Shaping a minibinder against a CUB domain from Meloidogyne

An aspartate sits in a short helical turn of this target, next to an exposed β-strand, hydrophobic side chains and several arginines. The target is a CUB domain-containing protein from Meloidogyne, a genus of root-knot nematodes, and the binder is a 70-residue miniprotein. All structures and changes in binding described here are a model's predictions, not observations.

Target sequence: MKHALEYLTITGTSSEQNELTGTIGNDDFTSREFSSCHWHLQAPQGKLIELEVVRLGSQTSCHEACFYGNVEFKLRADFTRTGIRMCCQSDIPPTGLKLLSETNLVVLSLYTRKGTQTFTLRHRYI

Starting binder: LPKVDPEEEEDTPEALILKYLATGDPQIFNRAMDGAEEIIRERGLNVAETELWLKGGYIYIILKYRDPNR

Predicted starting complex, target first:
């Protein structure tokens, strides 16, 4: 499979008990083209999704200016708009990173062509 | 929803990022992203040929065919 697709229904209003971890690749993975996995996070209609980025990246994804992989968050109502990309824990502000969607749907995408790319998020709707 | 703080002289993408770093407010982060997208549109750039990156706590606009400096 060149691409994978995952779905998560967001059901809670407290982020402390709602964590999602996603990973693509492995320590031995290498490819000329990016492999990808896409996550569709859906809250009830009329609600917005708040994500807190707890952990991001791996040793490989932090190298070579994110050449080997990244995570892209599409937070906007219009999915043709560019998402925000990041690859490494050091890209997160020391005060933390919370992301807020414009709708009840977020699409996030993991990409890797070497090693792993991973995330851990806390999630809730509001 | 939070309103733009009128105490700031300007709501440039740079000023919004500094506010975001100080507050952690995701609404301010979204406004910084709006500013970056407006720059892309004002410059006549194709969204498909640009990327937004969070690096070291700052938002960068990356053009596929040029050096992504400033």
């Amino acid at each position: 499979m060149k691409h994978a697709l995952e779905y998560l229904t967001i059901t809670g209003t407290s982020s402390e008990q709602n964590e999602l971890t996603g990973t693509i690749g492995n320590d031995d993975f290498t490819s000329r083209e990016f492999s990808s996995c896409h996550w569709h996070l859906q809250a009830p209609q009329g609600k917005l999704i708040e994500l807190e980025v707890v952990r991001l990246g791996s040793q490989t994804s932090c190298h070579e200016a994110c050449f080997y992989g990244n995570v892209e968050f599409k937070l906007r109502a219009d999915f043709t708009r560019t998402g925000i990309r990041m690859c490494c824990q050091s890209d997160i502000p020391p005060t933390g990173l919370k992301l807020l969607s414009e709708t009840n749907l977020v699409v996030l995408s993991l990409y890797t062509r070497k090693g792993t790319q991973t995330f851990t998020l806390r999630h809730r709707y509001i | 929803l939070p309103k733009v703080d009128p105490e700031e002289e300007e709501d440039t993408p740079e000023a919004l990022i500094l506010k975001y770093l100080a507050t952690g407010d995701p609404q301010i982060f979204n406004r910084a992203m709006d500013g970056a997208e407006e720059i892309i549109r004002e410059r006549g750039l194709n969204v498909a040929e640009t990327e937004l990156w969070l690096k070291g706590g700052y938002i960068y606009i990356i053009l596929k065919y040029r050096d992504p400096n400033r």

The aspartate is the target's D91. In the starting complex, the binder's first strand pairs with the target's strand at R85. Binder K55 forms a salt bridge with D91, and the following loop, G56 and G57, bonds to it through the backbone. The binder's first helix rests on target P93 and L97, while its second runs past L100, R76 and R81. Each step makes replacements in the running best and is compared with it.

For E37→M, the model predicts essentially unaltered binding. In the second helix, the glutamate forms a salt bridge with target R81, which methionine only grazes. Binder R41 also ceases to lie near the like-charged R81, perhaps offsetting the lost bridge. The starting design remains the running best.

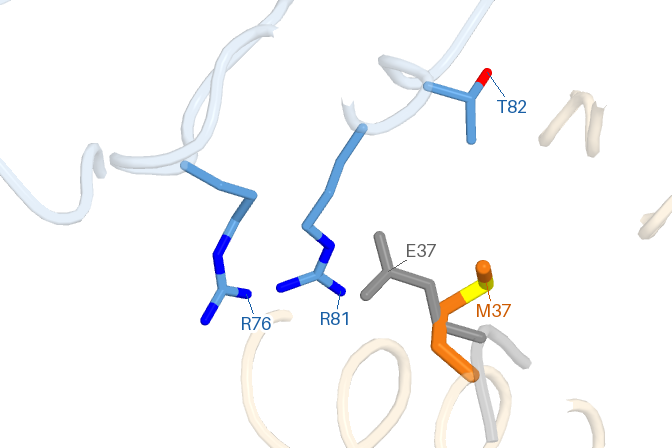
E37→M near target R76, R81 and T82, with the old side chain gray, the new one orange and target residues blue. Throughout, dashed lines are the polar contacts of just the one model drawn; a bond that most other predictions lack is treated as absent in the text.

G57→M is judged a loss in predicted binding and is dropped. The loop glycine shares a backbone hydrogen bond with target D91, whereas the variant has no reliable placement. Glycine permits backbone angles that other residues resist, and this turn may need them.

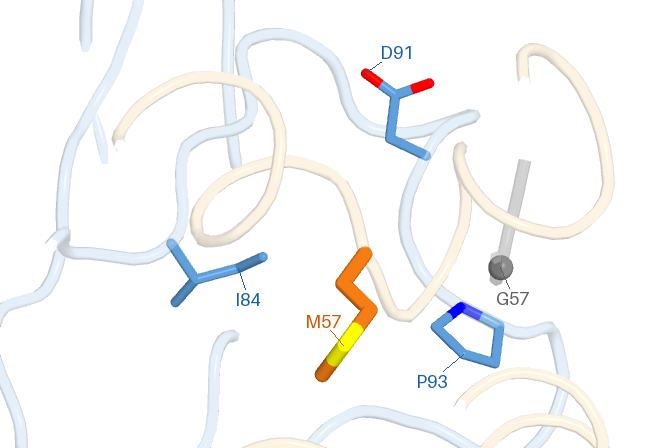
G57→M laid onto the earlier pose, near target I84, D91 and P93.

Under T50→V/K55→R, predicted affinity rises, and the pair enters the running best. In the binder's first strand, T50 scarcely reaches target T82, while V50 bonds to it through the backbone. R55 keeps the lysine's salt bridge with D91 and its packing on C66, and adds a hydrogen bond to the target backbone at E64. Valine suits strands and arginine donates hydrogen bonds in several directions, so either could be responsible.

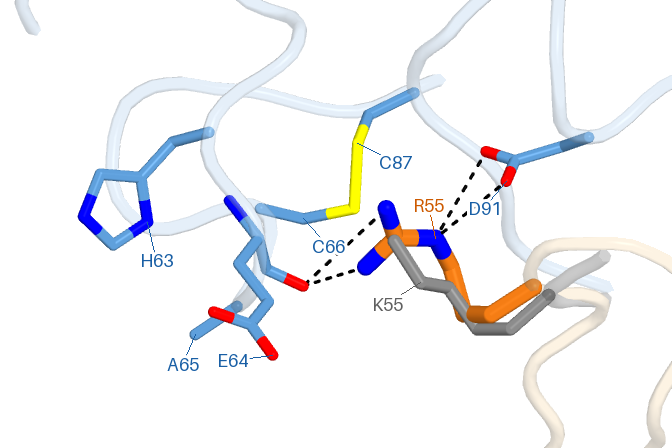
K55→R among target H63, E64, C66 and D91.

F29→M has an unfavorable computed effect on complex formation and is discarded. From the second helix, the phenylalanine lies against target R76 and I84, but methionine finds no lasting contact. A broad, rigid ring probably fills this space better than a flexible chain.

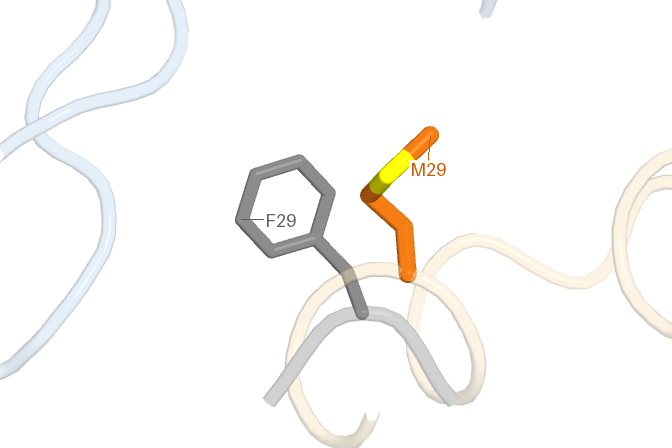
F29→M, with the old binder laid onto the new pose and no target residue close enough to draw.

With E37→K/L54→E, the model predicts greatly impaired binding, and neither is kept. Binder E37 pairs with target R81, and L54, in the strand, packs on M86 and L97. The variant cannot be placed with confidence. Lysine would face a positive charge and glutamate would enter a hydrophobic patch, but their effects cannot be separated.

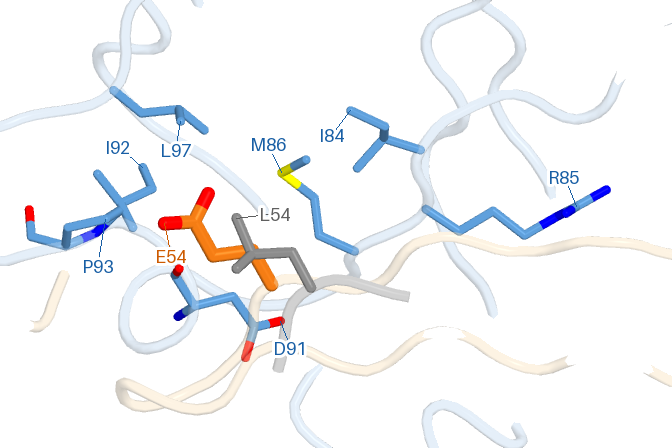
L54→E laid onto the earlier pose, near target M86, D91 and L97.

The computed verdict on L52→A is a large gain, making this the running best. Like leucine, alanine packs on target I84 and pairs with the backbone of R85, but it also bonds to the backbone of G83. Elsewhere, binder N30 and G57 gain hydrogen bonds to target R76 and D91 respectively, though W53 and R55 give up some packing. The smaller side chain apparently lets the strands draw closer and extend their pairing.

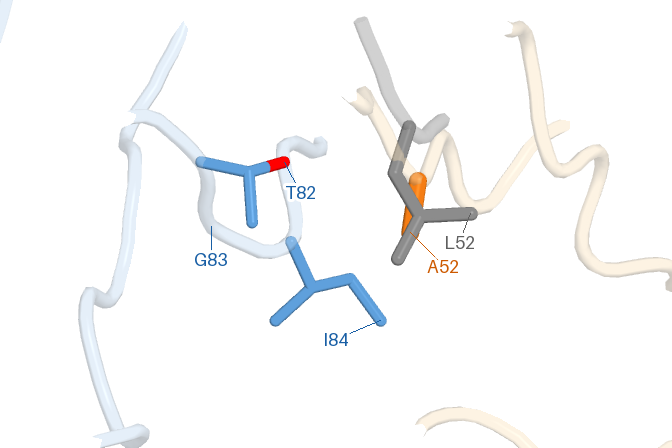
L52→A beside target T82, G83 and I84.

Under G56→K, expected affinity falls steeply, and glycine stays. Its backbone bonds to target D91, while the lysine variant has no convincing pose. A positive charge near an aspartate looks attractive, but the loop's shape probably matters more.

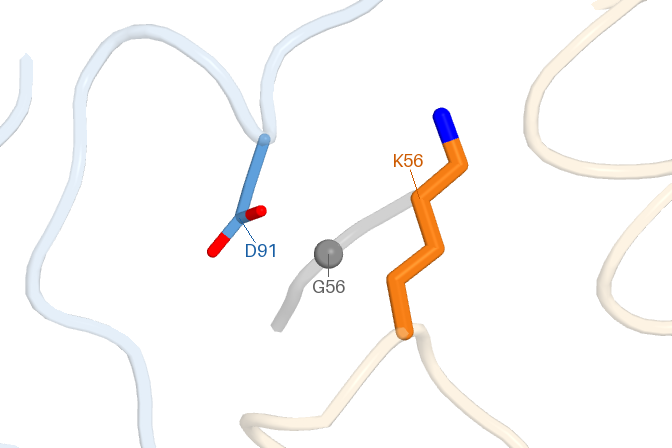
G56→K beside target D91.

R55→M/I59→M makes complex formation less favorable in the model and is set aside. In the running best, R55 bonds to the backbone of target C62, H63 and E64 and bridges to D91. Methionine only packs on A65 and C66. In the binder's second strand, M59 reaches target I84 better than isoleucine does, but N30 loses its bond to R76. The missing polar contacts are a plausible cause, though neither replacement is isolated.

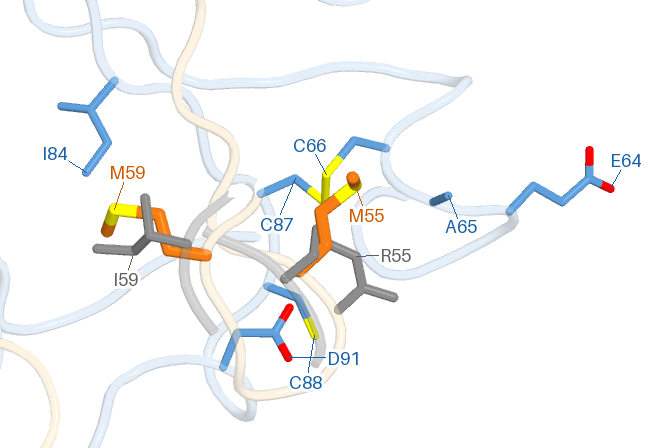
R55→M/I59→M near target E64, C66, I84 and D91.

For R55→W/I59→Y, the prediction is severely impaired binding, so the running best stands. Tryptophan trades the arginine's polar network for packing on target M86, and tyrosine loses even the isoleucine's light touch on I84. The binder shifts, and its A52 parts from target G83 and I84. The two rings together seem to disturb the strand pairing.

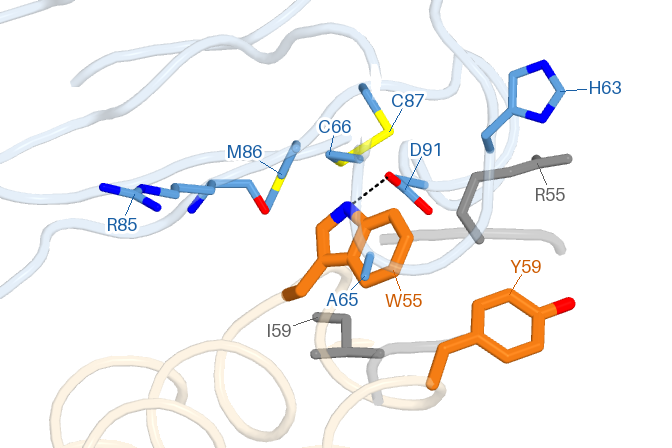
R55→W/I59→Y near target C66, M86 and D91, with the old binder laid onto the new pose.

N30→L is assessed as a large loss in predicted affinity and is not retained. This second-helix asparagine has hydrogen bonds to target R76 and the backbone of L100, and the variant yields no dependable complex. Leucine is similar in size but has no amide, which suggests that the polar link to L100 matters.

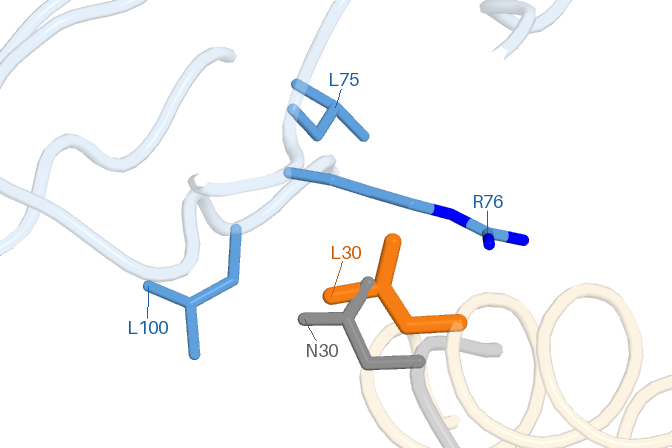
N30→L among target L75, R76 and L100.

Under V50→Y/G56→V, modelled affinity drops sharply, and both are abandoned. The original residues make backbone hydrogen bonds to target T82 and D91 respectively. With no trustworthy pose for the variant, the contacts cannot apportion the loss, although position 56 has already fared badly without glycine.

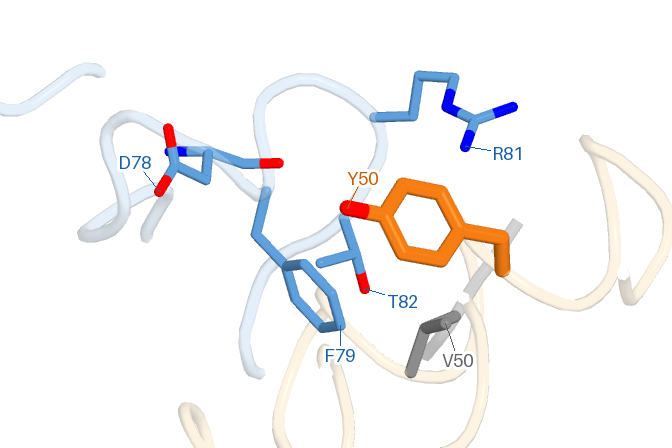
V50→Y laid onto the earlier pose, near target F79, R81 and T82.

The computed consequence of G56→H is a large loss, so glycine again stays. The variant has no clear placement in which to check the backbone bond to target D91. That histidine fares like lysine points to a need for glycine's small size or backbone freedom.

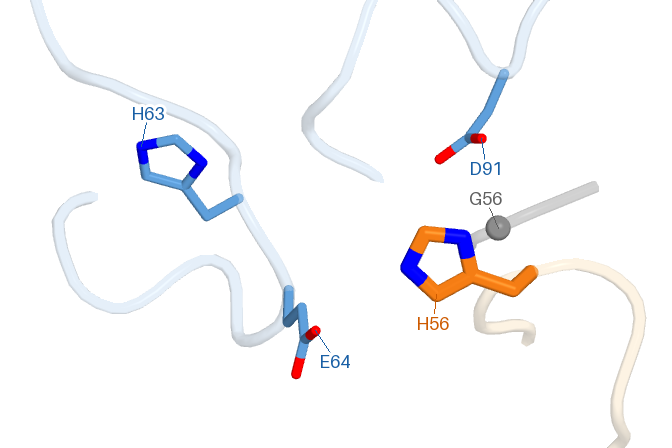
G56→H laid onto the earlier pose, near target H63, E64 and D91.

For V50→H, the model gives much weaker binding, and valine is retained. Its backbone bonds to target T82, whereas the histidine variant has no reliable pose. A ring may fit poorly at this end of the strand, which would also be consistent with the tyrosine variant.

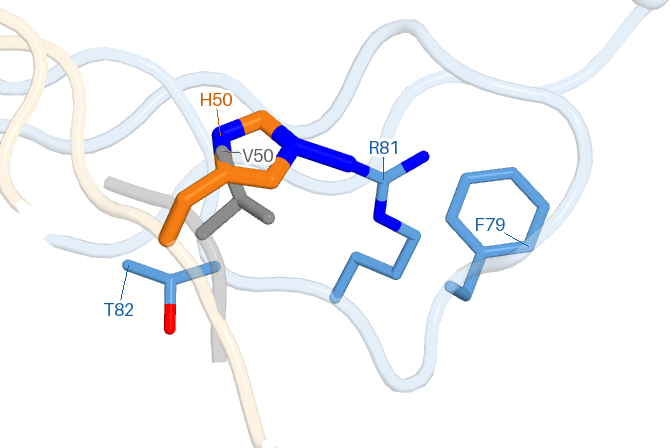
V50→H near target F79, R81 and T82.

Y20→W/Q27→M receives a computed verdict of a large loss and is dropped. In the first helix, Y20 packs on target L97 and bonds to the backbone of K98. Tryptophan keeps L97 and reaches P93 but lacks that bond. In the second helix, M27 packs on target L100, which glutamine only brushes. Binder N30, A52 and G57 each lose a hydrogen bond too, so the added packing may come at the expense of the overall fit.

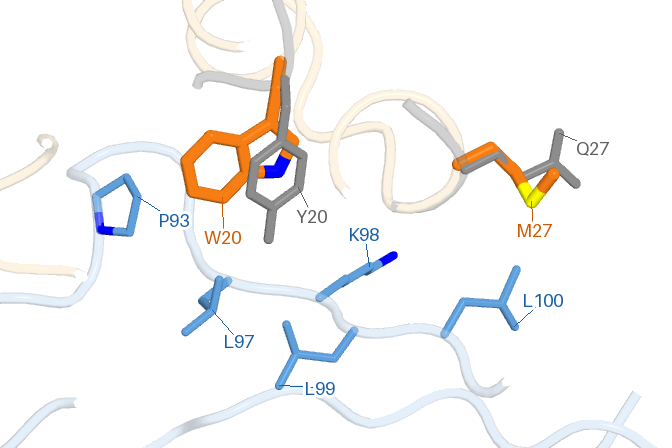
Y20→W/Q27→M against target P93, L97, K98 and L100.

Under E37→L, predicted affinity moves upward, and leucine joins the running best. Here the glutamate's salt bridge is with target R76, and leucine packs on that same arginine, whose long side chain offers a nonpolar surface. Binder E49 also comes near the like-charged target E72. Methionine at position 37 was neutral on an earlier background, so the gain may reflect leucine's shape or the changed setting, rather than hydrophobicity alone.

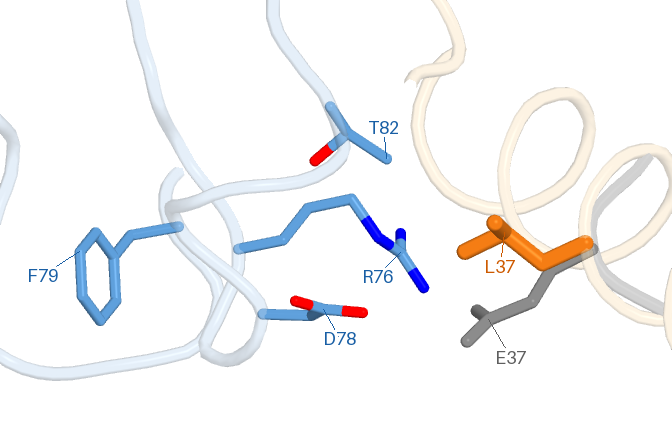
E37→L near target R76, F79 and T82.

N30→L/G56→K is computed to hinder complex formation greatly and is discarded. N30 bonds to the backbone of target L100 and G56 to D91, and the variant cannot be positioned confidently. Each replacement has already been costly alone.

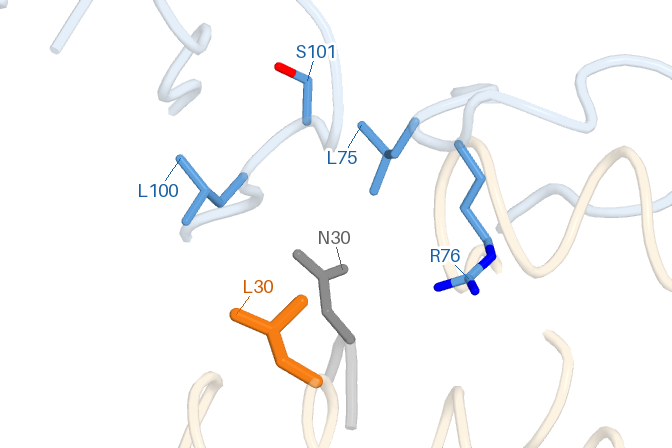
N30→L laid onto the earlier pose, near target L75, R76 and L100.

For R55→N, the model predicts strongly impaired binding, and arginine stays. It bridges to target D91 and bonds to the backbone of C62, while asparagine just grazes A65, C66 and D91, and the binder shifts. This lone replacement suggests that polarity is not enough: the position seems to need reach and positive charge, a combination that methionine and tryptophan also lack.

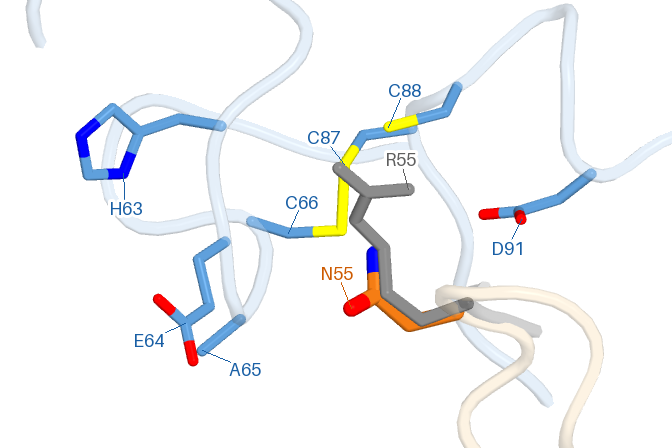
R55→N among target A65, C66 and D91.

G56→K, now on the design carrying L37, is again a large predicted loss and is not kept. The glycine's backbone bond to target D91 gives way to an uncertain pose, so the change in the helix evidently does not make the loop more tolerant.

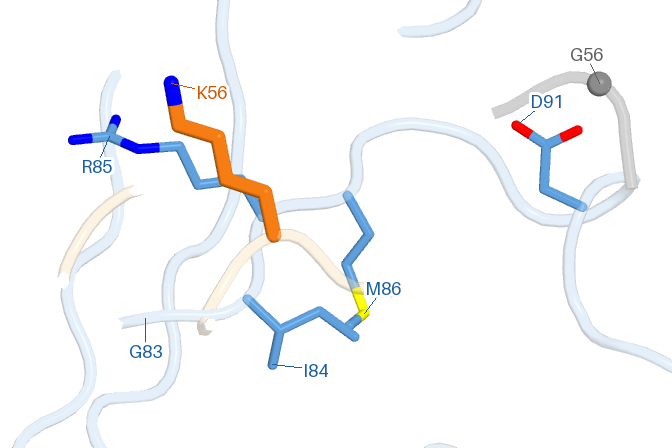
G56→K laid onto the earlier pose, near target R85, M86 and D91.

The best design overall carries E37→L/T50→V/L52→A/K55→R. Its interface is modelled with confidence, and it is predicted to bind far better than the start.

Final binder: LPKVDPEEEEDTPEALILKYLATGDPQIFNRAMDGALEIIRERGLNVAEVEAWLRGGYIYIILKYRDPNR

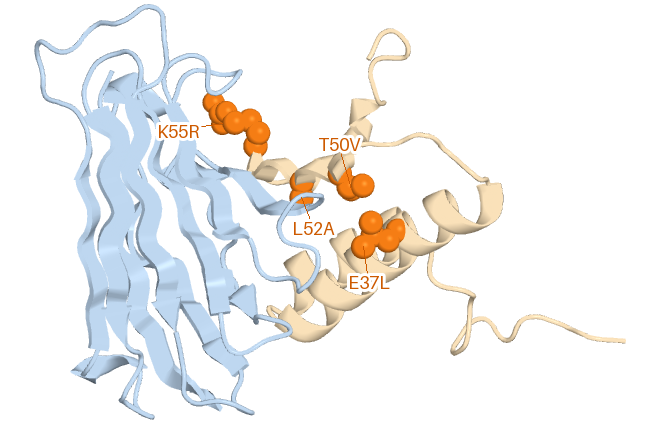
The final complex, with the target pale blue, the binder pale orange and side chains that differ from the start as orange spheres.

The predictions favor a binder strand that pairs closely with target G83 and R85, with a small alanine at binder position 52 and a compact residue such as valine at 50. Around target D91 they favor a long, positive side chain at 55, followed by glycines at 56 and 57. Nonpolar contact comes from binder L54 on target M86 and L97, F29 on I84, and L37 on R76. Binder N30 and Y20 supply hydrogen bonds to the target backbone at L100 and K98, although Y20 and L54 were changed only alongside other residues.

The predictions disfavor side chains in the glycine loop, rings at position 50, uncharged residues at 55 and methionine in place of F29. Above all, they disfavor trading a hydrogen bond to the target's backbone for extra hydrophobic bulk.